# Side-chain swaps in a minibinder against FadM

The target was the bacterial long-chain acyl-CoA thioesterase FadM.

Target sequence: MQVYSIGMKFTATHCVRSYELDAYNHVNNAVYLQYLEYGRMEFLKAVHFDYEGLTRAGYSLFITHVDIRYRVPARLFDVLSIEAEPVKLGGFSGTFHQRILNQRNEVCAEADVTWCCTNSNGKPARIPDEFRVPELSPTV

Starting binder sequence: SEEEKPFEELSEDDKEDFEEAIELIIELSKELMEKGEWNEENLKALYMILRMAFSFGVGKEVEKYAKESPAMEKLLKEYKEIFN

Co-folded model of the target and the binder:
């Protein structure tokens, strides 16, 4: 019997384009943050998180902190695997652990990304129960 | 006037939110201090979370944790200078 683990790791794919490179033909460090965001948004889509409904209810999600380490540089035409895995979930905040790997399975970047939910007044607020999905809970 | 309340009188959800806020403040402020990234842009989120922690009416508990963390203590002092 297979039991699905809560806190699924999800992987998105991206091929590096020329306009993402710096003058040294490496992916610009700032662009890695965009890859991380893409991976998280694909995660939310895959688990059917009702982001638009949350927004209509007056709540917003924003990034409070990114702790990122750059390792092997990504280069033009590399096919990147962008992983997103929830590793912490609280009432109003959570953390994703994310990796970006090239087609040779080398780690280009690794990060912990902390997010926070706010209400319509811009104050941190608990995510209402109706928007919570089990896949946001970390496995363990 | 709004009186200070004991931490133990908070609901279980409020206790969890308060402790979550404190954990975030300590972890993130320590990282910013260690990396030399202590600046207004990086501190915005921490100030917001600190204000949330105070909103529970347990300010003495906030100050107790700050005394145990040099980074949080620095954050709290600067917060009070900016917003008081």
């Amino acid at each position: 019997m297979q039991v699905y683990s809560i806190g699924m790791k999800f992987t998105a794919t991206h091929c590096v384009r020329s306009y993402e490179l710096d003058a040294y033909n490496h992916v610009n460090n700032a662009v890695y943050l965009q890859y991380l965001e893409y991976g998280r948004m694909e995660f939310l889509k895959a688990v059917h998180f009702d982001y638009e409904g949350l927004t209509r209810a007056g709540y917003s999600l924003f990034i409070t902190h990114v702790d990122i380490r750059y390792r092997v540089p990504a280069r033009l035409f590399d096919v990147l695997s962008i992983e997103a895995e929830p590793v912490k979930l609280g009432g109003f905040s959570g953390t994703f652990h994310q990796r970006i790997l090239n087609q040779r399975n080398e780690v280009c970047a690794e990060a912990d990304v902390t997010w926070c939910c706010t209400n319509s007044n811009g104050k941190p607020a608990r995510i209402p129960d109706e928007f919570r999905v089990p896949e946001l809970s970390p496995t363990v | 006037s709004e009186e200070e309340k004991p931490f133990e009188e908070l609901s279980e959800d409020d206790k969890e939110d308060f402790e979550e806020a404190i954990e975030l403040i300590i972890e993130l402020s320590k990282e910013l201090m260690e990396k030399g990234e202590w600046n207004e842009e990086n501190l915005k989120a921490l100030y917001m979370i600190l204000r949330m922690a105070f909103s529970f009416g347990v300010g003495k508990e906030v100050e107790k944790y700050a005394k145990e963390s040099p980074a949080m203590e620095k954050l709290l002092k600067e917060y009070k200078e900016i917003f008081n």

All structures and binding effects described here were computed, not measured.

## Variant 1: aspartate 13 to glutamate, tyrosine 65 to alanine

Binder Asp13, in helix 1, rested against target Arg126, while binder Tyr65, in helix 3, had no lasting contact with FadM. Predicted affinity was compromised, and the starting sequence remained the working design. No reliable complex emerged. Removing the large tyrosine may have disturbed the binder's own packing, but the swaps were not tested separately.

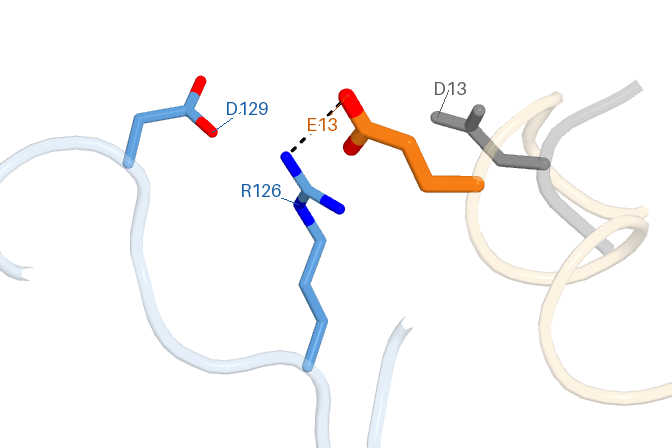
Aspartate 13 to glutamate, with the old side chain gray, the new one orange, and target Arg126 and Asp129 blue. The close-ups each come from a single predicted structure, whose polar contacts are dashed; only those that persist from model to model count as bonds in the text.

## Variant 2: glutamate 27 to aspartate, leucine 28 to lysine

In helix 1, binder Glu27 formed a salt bridge with target Lys88, and its neighbor Leu28 touched target His65. Set against the working design, this variant came out behind in computed affinity. Its placement was uncertain. Aspartate may have been too short for the bridge, and lysine costly to bury.

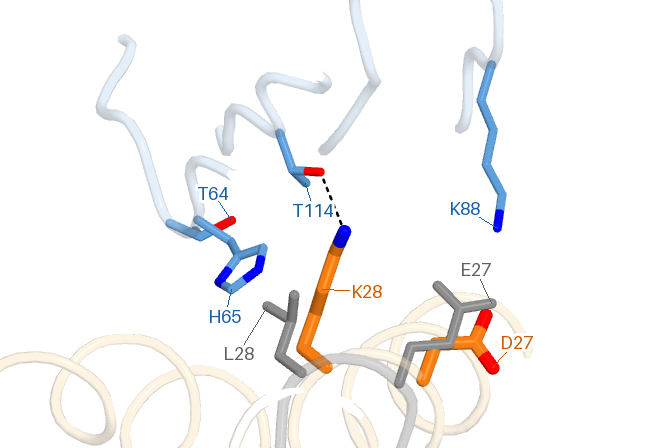
Leucine 28 to lysine and glutamate 27 to aspartate, near target Thr64, His65, Lys88 and Thr114.

## Variant 3: aspartate 13 to tryptophan, glutamate 20 to threonine, glutamate 31 to glutamine

Binder Asp13 met target Arg126, Glu20 hydrogen-bonded to target Gly91 and Ser93, and Glu31 to target His65. In predicted binding, the advantage went to the working design. The new contacts were unresolved, though a short, neutral threonine probably could not replace glutamate's bonds to the target backbone.

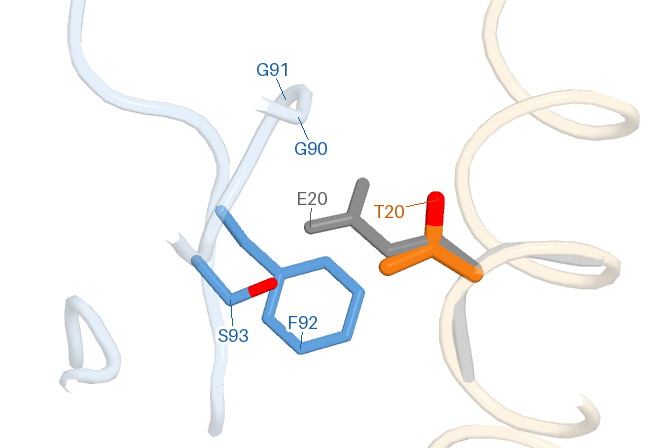
Glutamate 20 to threonine, overlaid on the earlier pose beside target Gly90 through Ser93.

## Variant 4: aspartate 17 to leucine, glutamate 31 to glycine, methionine 52 to glutamine

Binder Asp17 paired with target Arg126, Glu31 bonded to target His65, and Met52, in helix 2, lay against target Phe92 and Pro124. The complex was predicted to form less readily, with no dependable geometry. Glycine may have loosened helix 1, or polar glutamine may have suited the nonpolar patch poorly.

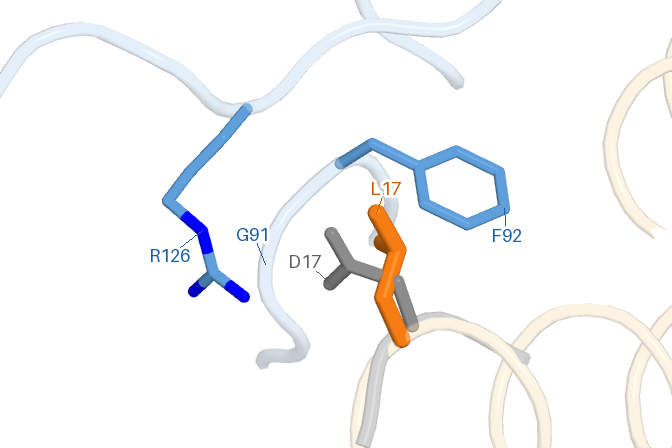
Aspartate 17 to leucine, near target Gly91, Phe92 and Arg126.

## Variant 5: leucine 28 to asparagine, isoleucine 49 to leucine

Binder Leu28 leaned on target His65, and Ile49, in helix 2, only grazed target Phe92. Modelled binding was judged worse than the working design's. The variant could not be placed reliably. Small, polar asparagine was the greater chemical change and seemed the likelier cause.

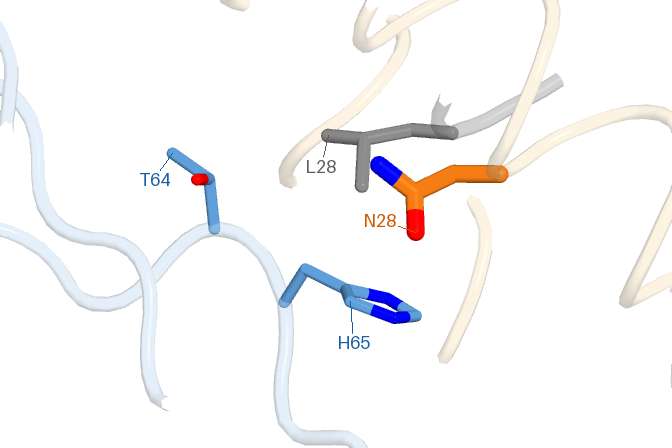
Leucine 28 to asparagine, beside target Thr64 and His65.

## Variant 6: aspartate 17 to arginine, alanine 45 to isoleucine

Binder Asp17 made a salt bridge with target Arg126, and Ala45, in helix 2, sat against target Thr64. The variant was predicted to engage FadM less strongly than the working design. No clear arrangement resulted. Repulsion between the arginines and crowding by the branched isoleucine were both plausible.

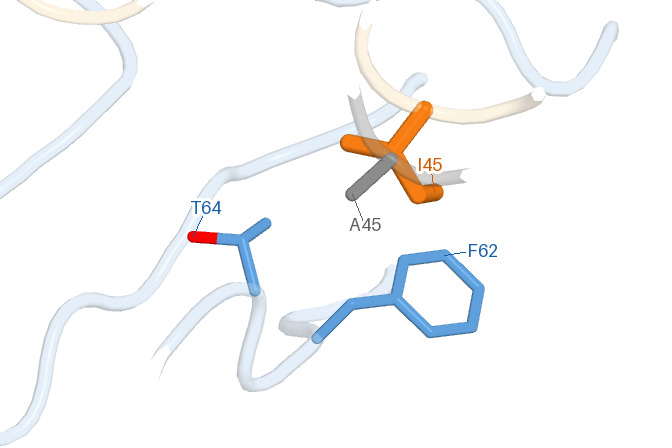
Alanine 45 to isoleucine, near target Phe62 and Thr64.

## Variant 7: aspartate 13 to glutamate, leucine 28 to glutamine, methionine 33 to phenylalanine

Along helix 1, binder Asp13 touched target Arg126 and Leu28 touched target His65, while binder Met33 made no consistent contact. Computed affinity was reduced, so the starting sequence stayed the working design. The interface was poorly defined, but glutamine, like lysine and asparagine, may have offered too little nonpolar surface at position 28.

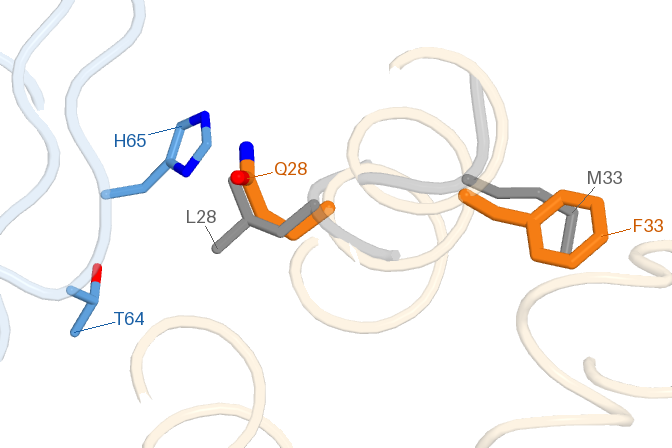
Leucine 28 to glutamine and methionine 33 to phenylalanine, overlaid on the earlier pose with target Thr64 and His65.

## Variant 8: leucine 28 to phenylalanine, alanine 45 to glycine, isoleucine 49 to leucine

Binder Leu28 contacted target His65, Ala45 met target Thr64, and Ile49 brushed target Phe92. This variant came out far ahead in predicted affinity and became the working design, with all three swaps carried forward.

Binder Phe28 spanned target His65 and Thr114, and Leu49 settled against target Thr64, which Gly45 scarcely reached. Binder Asp13 and Asp14 gained salt bridges to target Arg126 and Lys123, respectively, and Met52 reached target Cys116. Binder Glu23 lost its bridge to target Lys88, and Asp17 its packing against target Arg126. The ring probably covered the target's strands more fully, and glycine may have made room for Leu49, although no swap could be credited alone.

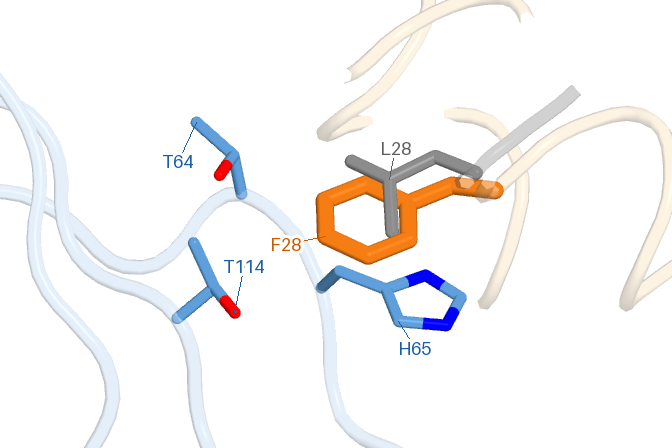
Leucine 28 to phenylalanine, near target Thr64, His65 and Thr114.

## Variant 9: phenylalanine 28 to tyrosine, methionine 48 to isoleucine

Binder Phe28 covered target His65 and Thr114, and Met48, in helix 2, lay on target Phe62. Predicted binding favored the working design by a wide margin. Without a trustworthy complex, the effect of the added hydroxyl could not be separated from that of replacing flexible methionine with a shorter, branched residue.

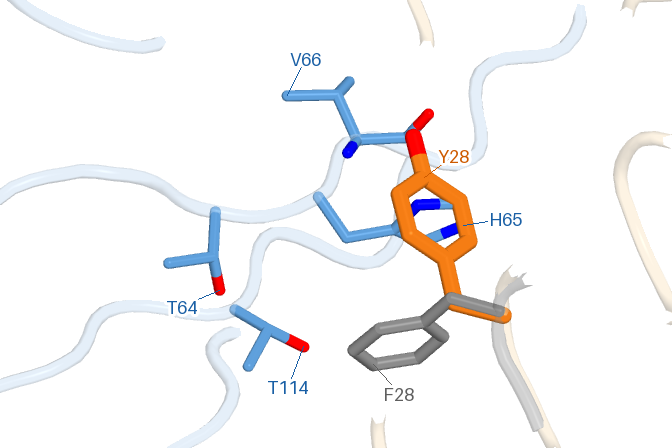
Phenylalanine 28 to tyrosine, overlaid on the earlier pose near target Thr64, His65, Val66 and Thr114.

## Variant 10: aspartate 17 to leucine, alanine 21 to leucine

Binder Asp17 and Ala21, one helical turn apart, both touched target Phe92, and Asp17 also paired with target Arg126. The complex was expected to form more readily, and both swaps entered the working design.

Binder Leu17 lay across target Gly91, Phe92 and Arg126. Binder Leu21 stayed on target Phe92, whose backbone gained a hydrogen bond from binder Glu20. Nonpolar coverage of this loop apparently outweighed the lost salt bridge, hinting that Leu17 had not been the problem in variant 4.

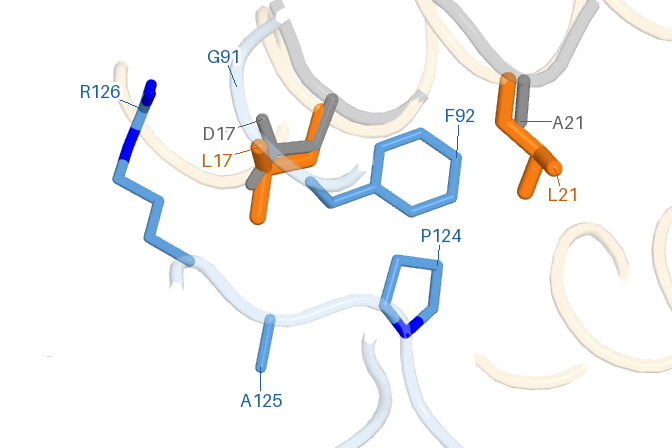
Aspartate 17 to leucine and alanine 21 to leucine, near target Gly91, Phe92, Pro124 and Arg126.

## Variant 11: leucine 21 to aspartate, leucine 32 to valine, methionine 52 to glutamine

Binder Leu21 touched target Phe92, Leu32 touched target His65, and Met52 nestled among target Cys116, Thr118 and Pro124. Computed binding was judged far worse, and the binder's position was uncertain. Making two hydrophobic contacts polar and shortening a third probably removed too much packing.

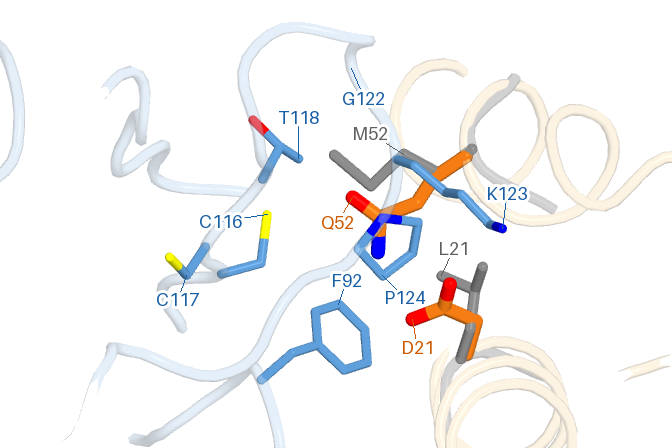
Methionine 52 to glutamine and leucine 21 to aspartate, overlaid on the earlier pose near target Phe92, Cys116, Thr118 and Pro124.

## Variant 12: glutamate 20 to tyrosine, leucine 21 to aspartate

Binder Glu20 hydrogen-bonded to the target backbone from Gly91 to Ser93 and to the serine's side chain, while Leu21 rested on target Phe92. In the prediction, the variant engaged FadM far less strongly than the working design.

Binder Tyr20 only skimmed target Leu89 and Gly90. The binder shifted, its Asp21 took over the hydrogen bonds, and its Asp13 and Glu16 lost their bridges to target Arg126. The loop seemed to draw in a carboxylate even at the expense of other contacts.

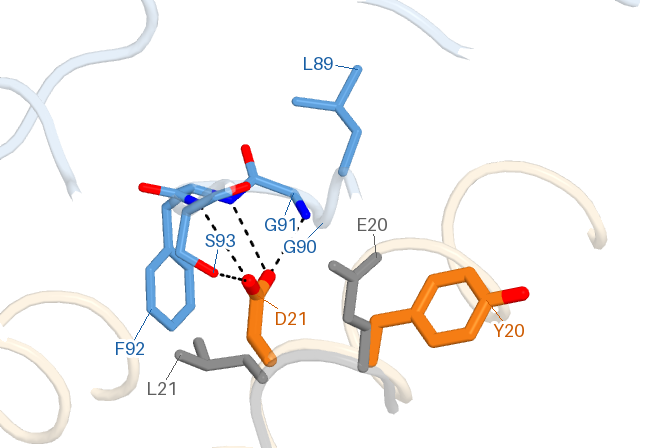
Glutamate 20 to tyrosine and leucine 21 to aspartate near target Leu89 through Ser93, with the old binder overlaid on the new pose.

## Variant 13: leucine 17 to histidine, glutamate 20 to methionine

Binder Leu17 covered target Gly91, Phe92 and Arg126, and binder Glu20 held the adjoining target backbone. Predicted affinity was severely compromised. Both new residues touched only target Phe92, and binder Asp13 and Glu16 again lost target Arg126. Methionine's inability to reproduce the carboxylate's hydrogen bonds was a likely cause, perhaps compounded by histidine's narrower contact.

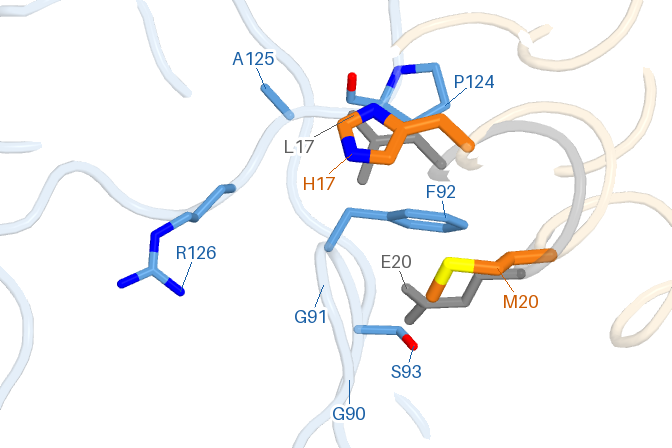
Glutamate 20 to methionine and leucine 17 to histidine, near target Gly90 through Ser93 and Pro124 through Arg126.

## Variant 14: leucine 21 to alanine, phenylalanine 28 to tyrosine

Binder Leu21 met target Phe92, and Phe28 lay over target His65 and Thr114. The variant came out ahead in modelled affinity and became the working design.

Binder Tyr28 kept the ring's contacts and added a hydrogen bond to target Thr114, a plausible source of the gain. Binder Ala21 still touched target Phe92, though binder Leu24 no longer did. In hindsight, Ile48 was the likelier liability in variant 9, and Leu17 the likelier benefit in variant 10.

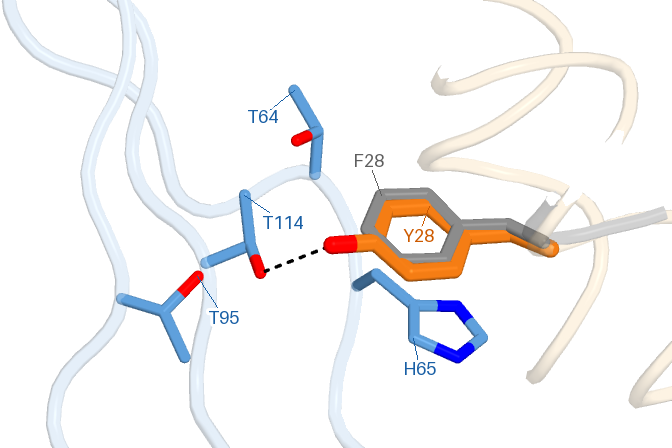
Phenylalanine 28 to tyrosine, near target Thr64, His65, Thr95 and Thr114.

## Variant 15: serine 29 to isoleucine, methionine 52 to isoleucine

Binder Ser29, in helix 1, had no persistent partner on FadM, whereas Met52 contacted target Cys116, Thr118 and Pro124. The working design held a large advantage in predicted binding. Binder Ile29 stayed off the interface, Ile52 traded target Cys116 for Phe92, and binder Leu32 left target His65. Isoleucine may have lacked methionine's reach, or the bulk at position 29 may have displaced the helices.

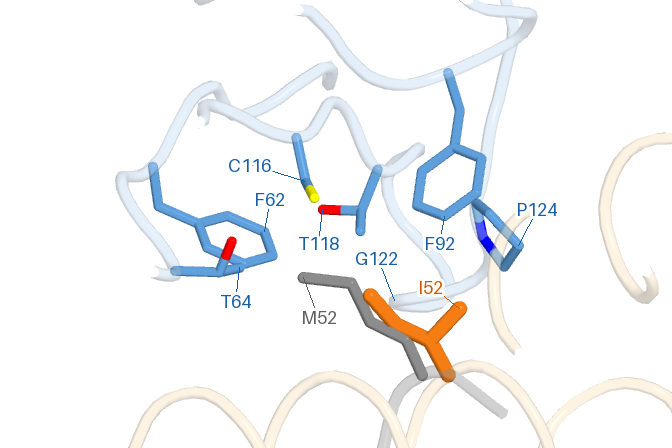
Methionine 52 to isoleucine, near target Phe92, Cys116, Thr118 and Pro124.

## Variant 16: glutamate 20 to proline, glutamate 31 to aspartate

Binder Glu20 bonded to target Gly91 through Ser93, and binder Glu31 to target His65. The complex was predicted to form far less readily, and no credible placement emerged. Proline removed the carboxylate and probably distorted helix 1, while aspartate may have fallen short of the histidine.

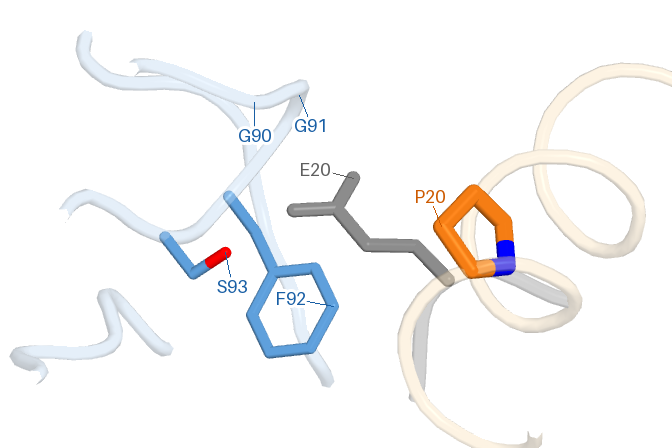
Glutamate 20 to proline, overlaid on the earlier pose beside target Gly90 through Ser93.

## The final design and what the predictions favored

Variant 14 was the best overall, with far better predicted binding than the start. It carried aspartate 17 to leucine, leucine 28 to tyrosine, alanine 45 to glycine and isoleucine 49 to leucine.

Final binder sequence: SEEEKPFEELSEDDKELFEEAIELIIEYSKELMEKGEWNEENLKGLYMLLRMAFSFGVGKEVEKYAKESPAMEKLLKEYKEIFN

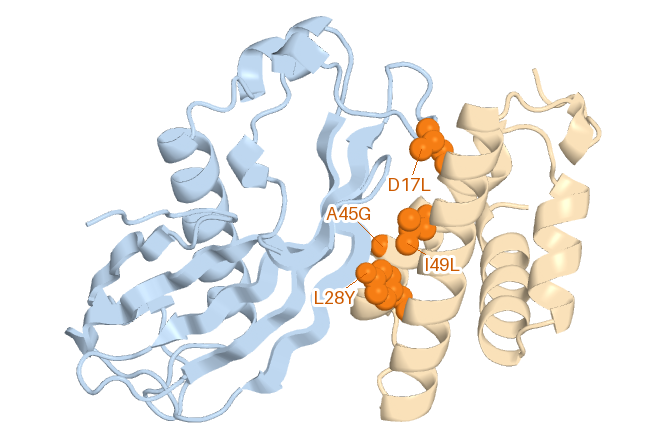
The whole final complex, with the target pale blue, the binder pale orange, and side chains differing from the start as orange spheres.

Because swaps always came in groups, preferences at single positions remained inferences. On binder helix 1, the predictions favored glutamate at 20 to hydrogen-bond with target Gly91 through Ser93, leucine at 17 against target Phe92, and a nonpolar residue at 21, where alanine sufficed. Position 28 did best with an aromatic ring over target His65, particularly tyrosine bonded to target Thr114.

On helix 2, they favored methionines at 48 and 52, facing target Phe62 and the patch around target Cys116, with leucine at 49 alongside glycine at 45. Complementary charges framed this core: binder Asp13 and Glu16 with target Arg126, Asp14 with target Lys123, and Lys35 with target Asp67.

The predictions disfavored variants that replaced binder Glu20, put aspartate at 21, placed a polar nonaromatic residue at 28, or exchanged the interface methionines for branched or polar side chains.